# Side-chain substitutions in a minibinder against a MAP4K4-like protein

The target was mitogen-activated protein kinase kinase kinase kinase 4-like from Ovalentaria, possibly a single domain of it.

Target sequence: MDEDERTEYLRKKEEEEEEARRAAEERRLQQELISRQMALLQQQLAFKRGLLLEAGGLQKTQSVSRPWIYSYFTLLELLELKS

Starting minibinder sequence: SLEEKVRAQLELAFPGDPETAEAFMEAFKSNDVERFLKLMEKAISKLPMPKIKKEAGKFFKINAKDLRRYAKAGSKKVVKMKMVIMIAQYVMFQ

Structure prediction before any mutation:
Amino acid sequence: MDEDERTEYLRKKEEEEEEARRAAEERRLQQELISRQMALLQQQLAFKRGLLLEAGGLQKTQSVSRPWIYSYFTLLELLELKS
Amino acid sequence: SLEEKVRAQLELAFPGDPETAEAFMEAFKSNDVERFLKLMEKAISKLPMPKIKKEAGKFFKINAKDLRRYAKAGSKKVVKMKMVIMIAQYVMFQ
């Protein structure tokens, strides 16, 4: 292996290692995002329930919330699959 | 497509305000975190109920810190995922 071939090999190996580190960090951030979002969703649902109780149990906001929740998880799943 | 679905969500978030929806779409496509955050902060300030505005502001502080952290880490995919989440939360707060 001549000096030019060794230099190119080491450069490619460093690139591969950097890509692996970035992919691992992205995976970790994605897992954190999903976990944190589940907690925030629970807080948002509790907030809406509290508003409903103050308004005497108004049912309209409950039916509107369900369709956007399905769209939301569908978009997140699509983003995850496209990775 | 993802862009078509994001545009549909922005139309729900900003009915009758295509300028705002397009500004969000441009920031989303370019991963422009600071522009996106400025747009979202302004949108939250226009929410009508004080209790909703206050709660949306709490979510915004959490989400903005996360979004900046994801951008600093260089994760364009996770940045876009967080932007989608923030748009959907805004729709729910309306």

All structures and binding effects described here were predicted computationally, and none is an experimental observation.

## 1. F59M and I85F

When F59M and I85F were applied, predicted binding stayed about level with the starting design, which remained the reference. In binder helix 4, Met59 kept the contacts of Phe59 with target Gln43 and Gln44 but lost Leu40. In helix 5, Phe85 reached that leucine and retained target Gln37 and Tyr72, while giving up Leu33 and Leu76. One substitution may have offset the other.

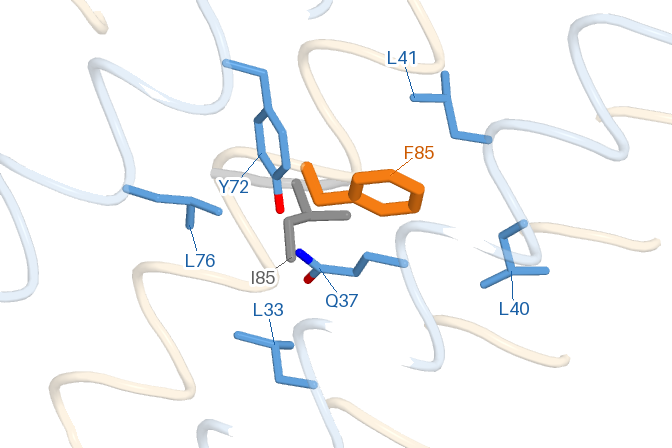
I85F, with the old side chain in gray, the new one in orange, and target Leu33, Gln37, Leu40, Leu41, Tyr72 and Leu76 in blue. Here and below, any dashes link polar atoms that lie close in one sampled model; the text follows the consensus of the predictions, so the two can differ.

## 2. I85M

As a result of I85M, the binder gained predicted affinity, and this mutant became the reference. Like the isoleucine, Met85 lay against target Leu33 and Gln37, but it exchanged Tyr72 and Leu76 for Leu75. Binder Lys82 also gained contact with target Gln37, and binder Met92 with target Leu41. A flexible, unbranched side chain may fit between these target helices more easily than a β-branched one.

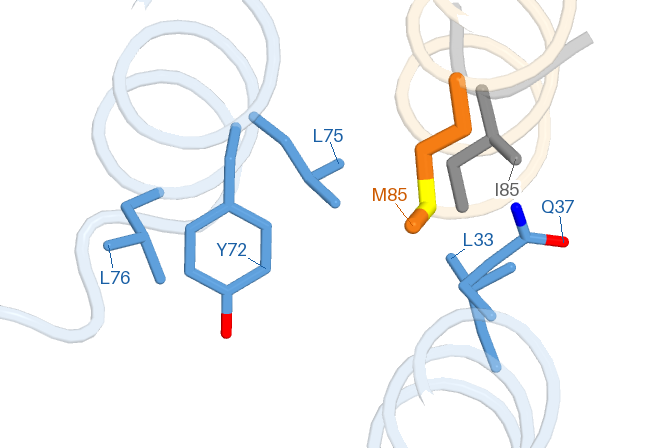
I85M with target Leu33, Gln37, Tyr72, Leu75 and Leu76.

## 3. M92L

Following M92L, the target was expected to be bound about as well as by the reference, which was retained. Near the end of helix 5, Leu92 preserved the packing against target Gln44 and Trp68 and the backbone hydrogen bond to Lys48. Its other contacts moved from target Leu41 and Leu45 to Lys48 and Val64, suggesting that the site accepted more than one hydrophobic shape.

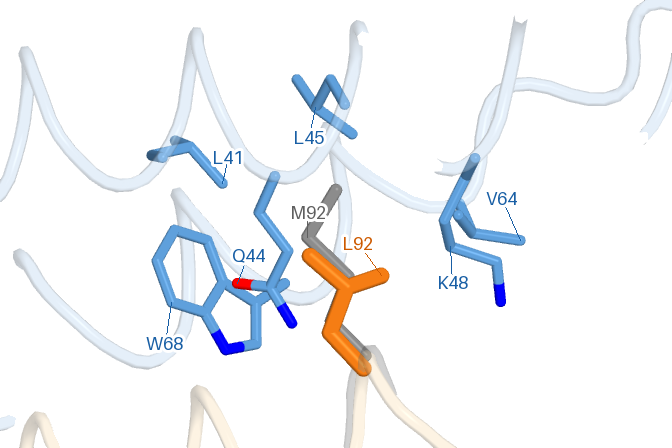
M92L with target Leu41, Gln44, Leu45, Lys48, Val64 and Trp68.

## 4. M85Y and Q89D

When M85Y and Q89D were applied to helix 5, binding was predicted to weaken, and the pair was set aside. Tyr85 kept target Leu33 and Gln37 but touched Tyr72 in place of Leu75. Asp89 hydrogen-bonded to target Gln44, without the packing or backbone hydrogen bond that Gln89 had provided. Burying a hydroxyl or a carboxylate could have been costly, though neither substitution was tested alone.

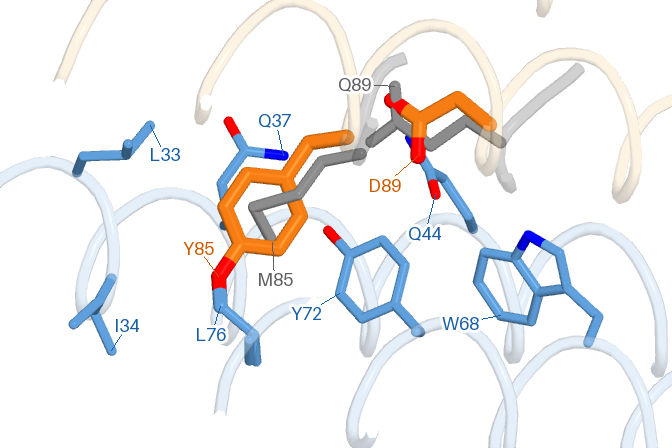
M85Y and Q89D amid target residues including Leu33, Gln37, Gln44 and Tyr72.

## 5. F59L and I62A

As a result of F59L and I62A, modelled affinity fell, and the reference stood. Leu59 reached the same target residues as the phenylalanine: Leu40, Gln43 and Gln44. One turn along helix 4, Ala62 lost the isoleucine's contact with target Leu40 and only grazed Arg36. Both substitutions removed nonpolar bulk, so thinner coverage around that leucine was a plausible cause.

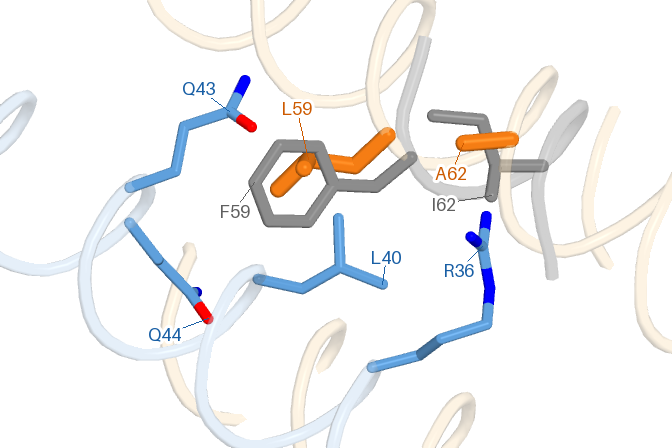
F59L and I62A with target Arg36, Leu40, Gln43 and Gln44.

## 6. A8K

Following A8K, the mutant was predicted to bind about as well as the reference and was not carried forward. Neither alanine nor lysine at this helix 1 position made lasting contact with the target, so the added charge apparently had no partner to attract or repel there.

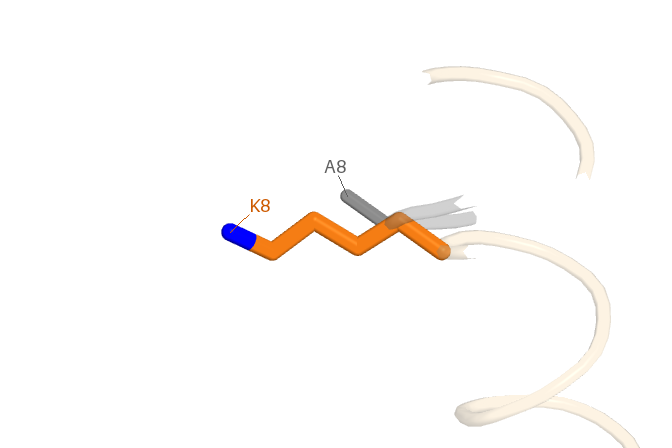
A8K, with no target residue near enough to be drawn.

## 7. M81Q and K82A

When M81Q and K82A were applied, the computed interaction strengthened, and the double mutant became the reference. In helix 5, Met81 had touched target Gln30, Leu33, Leu75, Leu78 and Leu79. Gln81 kept only Gln30 and Leu79 of these but added a hydrogen bond to Gln30. Ala82 stayed against target Leu33, shedding the lysine's packing and hydrogen bond with Gln37.

The new amide pairing may have helped, as may the removal of a long, charged side chain from beside a leucine. The two contributions could not be separated.

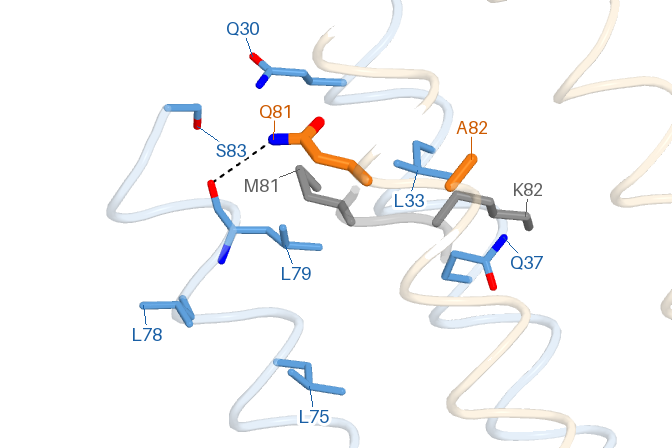
M81Q and K82A amid target residues including Gln30, Leu33, Gln37 and Leu79.

## 8. V6A

As a result of V6A, predicted affinity rose, and the substitution joined the reference. Neither Val6 nor Ala6 in helix 1 had a stable target contact, so direct interactions did not explain the gain. Nearby, however, binder Gln9 gained packing against target Ser71 and Thr74 and a hydrogen bond to Thr74. Binder Met92 lost target Leu41 and its backbone hydrogen bond to Lys48. The smaller side chain may have let helix 1 settle differently against the target.

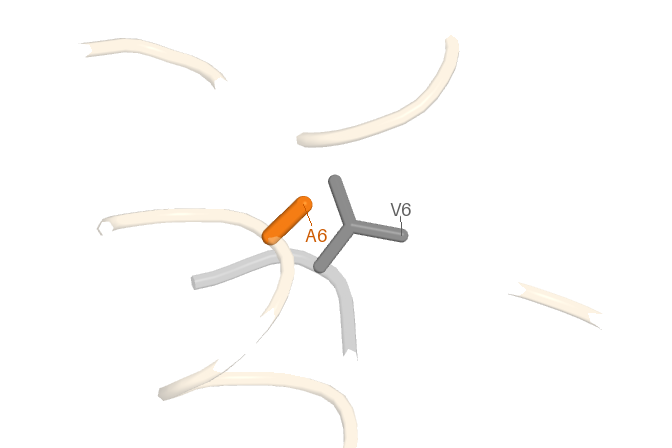
V6A, with no target residue within drawing range.

## 9. F59Y and M92A

Following F59Y and M92A, the target was predicted to be bound far worse than by the reference, and both were discarded. Tyr59 retained the packing against target Leu40, Gln43 and Gln44 and added hydrogen bonds to the backbone of both glutamines. Ala92 lost all the methionine's packing, which in this reference involved target Gln44, Trp68, Ser71 and Tyr72, and its backbone hydrogen bond moved from Trp68 to Lys48. Binder Gln9 also lost its hydrogen bonds to target Ser71 and Thr74.

Vacating the site beside target Trp68 seemed the likelier cause, although a penalty from the new hydroxyl could not be excluded.

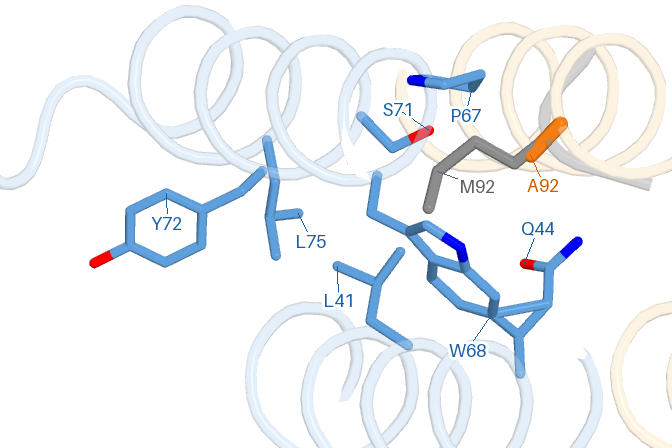
M92A amid target residues including Gln44, Trp68, Ser71 and Tyr72.

## 10. M92R

When M92R was applied, the hold on the target was expected to weaken, so methionine stayed. Arg92 lay against target Leu41 and Gln44, with a hydrogen bond to Gln44 and a backbone hydrogen bond to Lys48, but it left Trp68, Ser71 and Tyr72. Binder Gln9 again lost its hydrogen bonds. Since leucine had been tolerated earlier, this site probably preferred nonpolar bulk to a charged group.

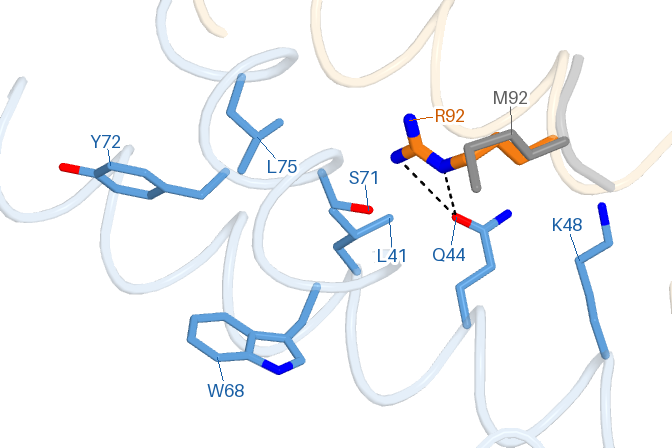
M92R amid target residues including Leu41, Gln44, Lys48 and Trp68.

## 11. R69Y

As a result of R69Y, predicted affinity was neither appreciably gained nor lost, and the reference kept its arginine. In helix 4, Arg69 had formed a salt bridge with target Glu32. Tyr69 hydrogen-bonded to the same glutamate and rested on target Leu29, which the binder's own Tyr70 ceased to touch. The exchanges appeared to balance.

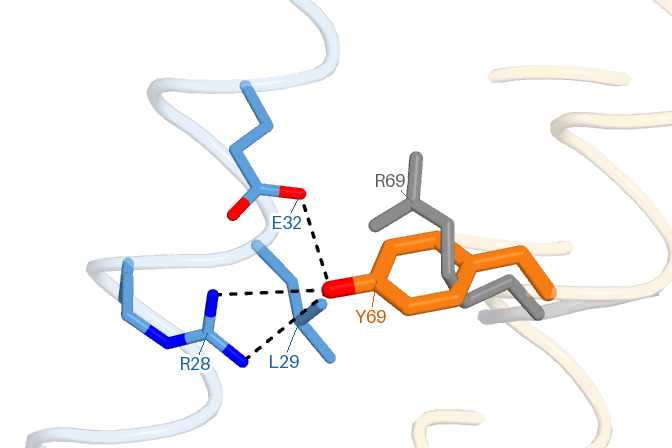
R69Y with target Arg28, Leu29 and Glu32.

## 12. L12F

Following L12F, modelled binding roughly matched that of the reference, which was left unchanged. Leucine and phenylalanine at this helix 1 position both lay against target Pro67 and Tyr70. The ring found no further partner, suggesting that leucine already covered the patch adequately.

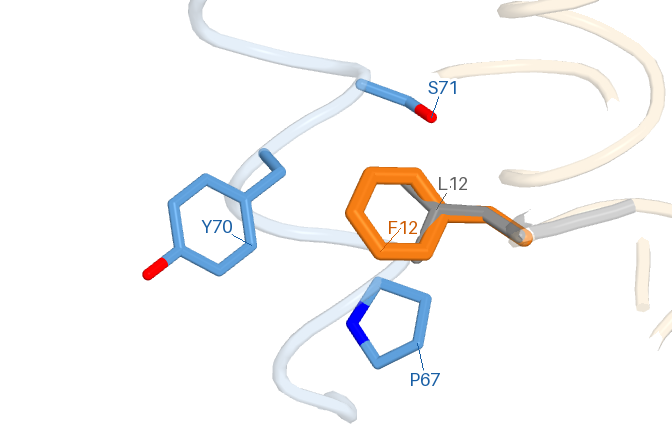
L12F with target Pro67, Tyr70 and Ser71.

## 13. L12N and V84M

When L12N and V84M were applied, binding was predicted to weaken greatly, and neither was kept. Asn12 lost the leucine's contacts with target Pro67 and Tyr70, and neighboring binder Gln9 lost its hydrogen bonds to target Ser71 and Thr74. In helix 5, Met84 touched target Leu78 as valine had. This pattern pointed to the loss of a hydrophobic anchor for helix 1, but the larger residue at position 84 may have contributed.

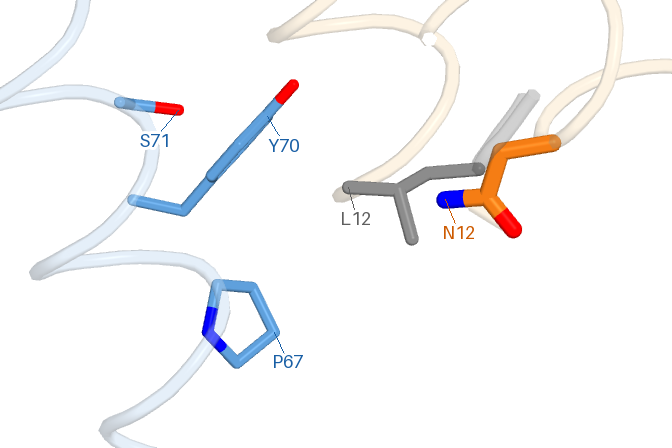
L12N with target Pro67, Tyr70 and Ser71.

## 14. Q81N

As a result of Q81N, computed affinity declined, and glutamine was retained. Asn81, shorter by one methylene, still hydrogen-bonded to target Gln30 but packed against Leu79 instead. Elsewhere, binder Lys5 lost its salt bridge to target Glu77 and binder Gln9 its hydrogen bond to target Thr74, although binder Met85 gained target Tyr72 and Leu76. Holding the hydrogen bond with a shorter side chain may have shifted the binder at the expense of helix 1.

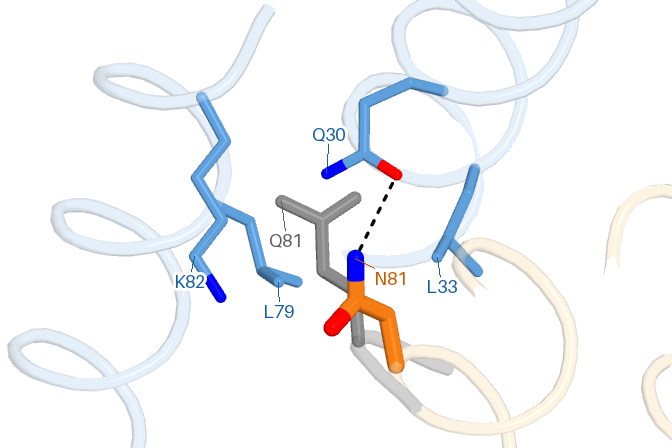
Q81N with target Gln30, Leu33, Leu79 and Lys82.

## 15. Q9F

Following Q9F, the target was expected to be bound less well than by the reference, and the mutant was dropped. Gln9 had both packed against and hydrogen-bonded to target Ser71 and Thr74, whereas Phe9 lay against target Tyr70. Binder Lys5 and Val84 also lost contact with target Leu78. The ring, even with new packing elsewhere, apparently could not replace an amide matched to small hydroxyl-bearing residues.

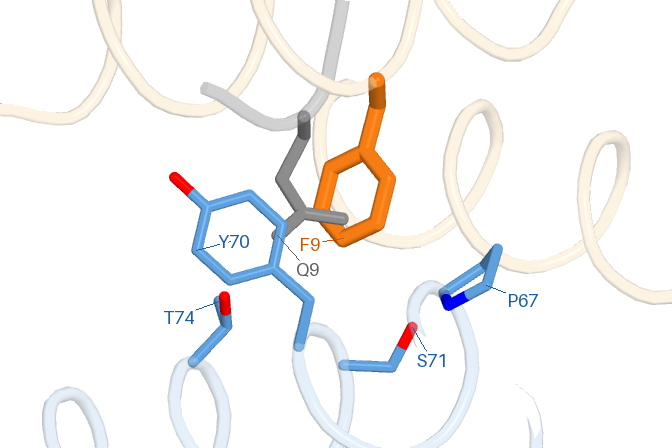
Q9F with target Pro67, Tyr70, Ser71 and Thr74.

## 16. A8L

When A8L was applied, binding was predicted to persist essentially unchanged, and alanine was kept. Like alanine and lysine before it, Leu8 formed no lasting target contact, consistent with a helix 1 position outside the interface.

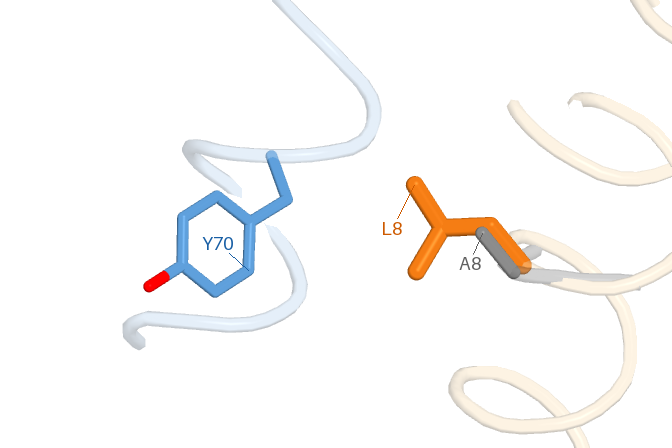
A8L with target Tyr70.

## The final design and what the target favored

The best design was mutant 8, which carried V6A, M81Q, K82A and I85M. It was predicted to bind far better than the starting design, and its interface was modelled with confidence.

Final sequence: SLEEKARAQLELAFPGDPETAEAFMEAFKSNDVERFLKLMEKAISKLPMPKIKKEAGKFFKINAKDLRRYAKAGSKKVVKQAMVMMIAQYVMFQ

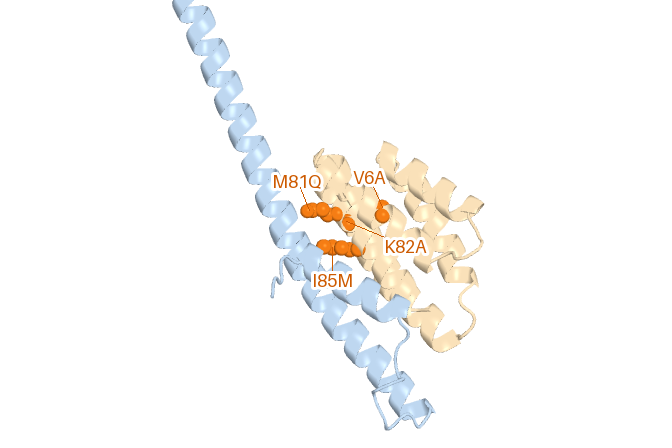
The whole final complex, with the target in pale blue, the binder in pale orange and the side chains that differ from the start as orange spheres.

The predictions favored a largely hydrophobic core supplied by binder helices 4 and 5. Flexible Met85 reached target Leu33, Gln37, Leu75, Leu78 and Leu79. Binder position 92 called for a sizeable nonpolar side chain, methionine or leucine, beside target Trp68. Binder Phe59 and Ile62 covered target Leu40, while binder Ile52 and Phe93 met target Phe47. On helix 1, leucine or phenylalanine at position 12 suited target Pro67 and Tyr70.

Among polar contacts, the models favored glutamine at binder position 9 for target Ser71 and Thr74, and at position 81, alongside Ala82, for target Gln30. Binder Gln89 engaged target Gln37 and Gln44. Binder Lys5, Lys51, Asp66 and Arg69 formed salt bridges with target Glu77, Glu54, Arg36 and Glu32, respectively, though tyrosine served about as well at position 69. Away from direct contact, alanine was preferred to valine at binder position 6, and position 8 tolerated both replacements.

The predictions disfavored arginine at binder position 92, phenylalanine at 9 and the shorter amide at 81. They also disfavored M85Y with Q89D and F59L with I62A. The largest predicted losses came from pairs that removed hydrophobic packing at position 12 or 92, and in the latter case added hydrogen bonds did not make up the difference.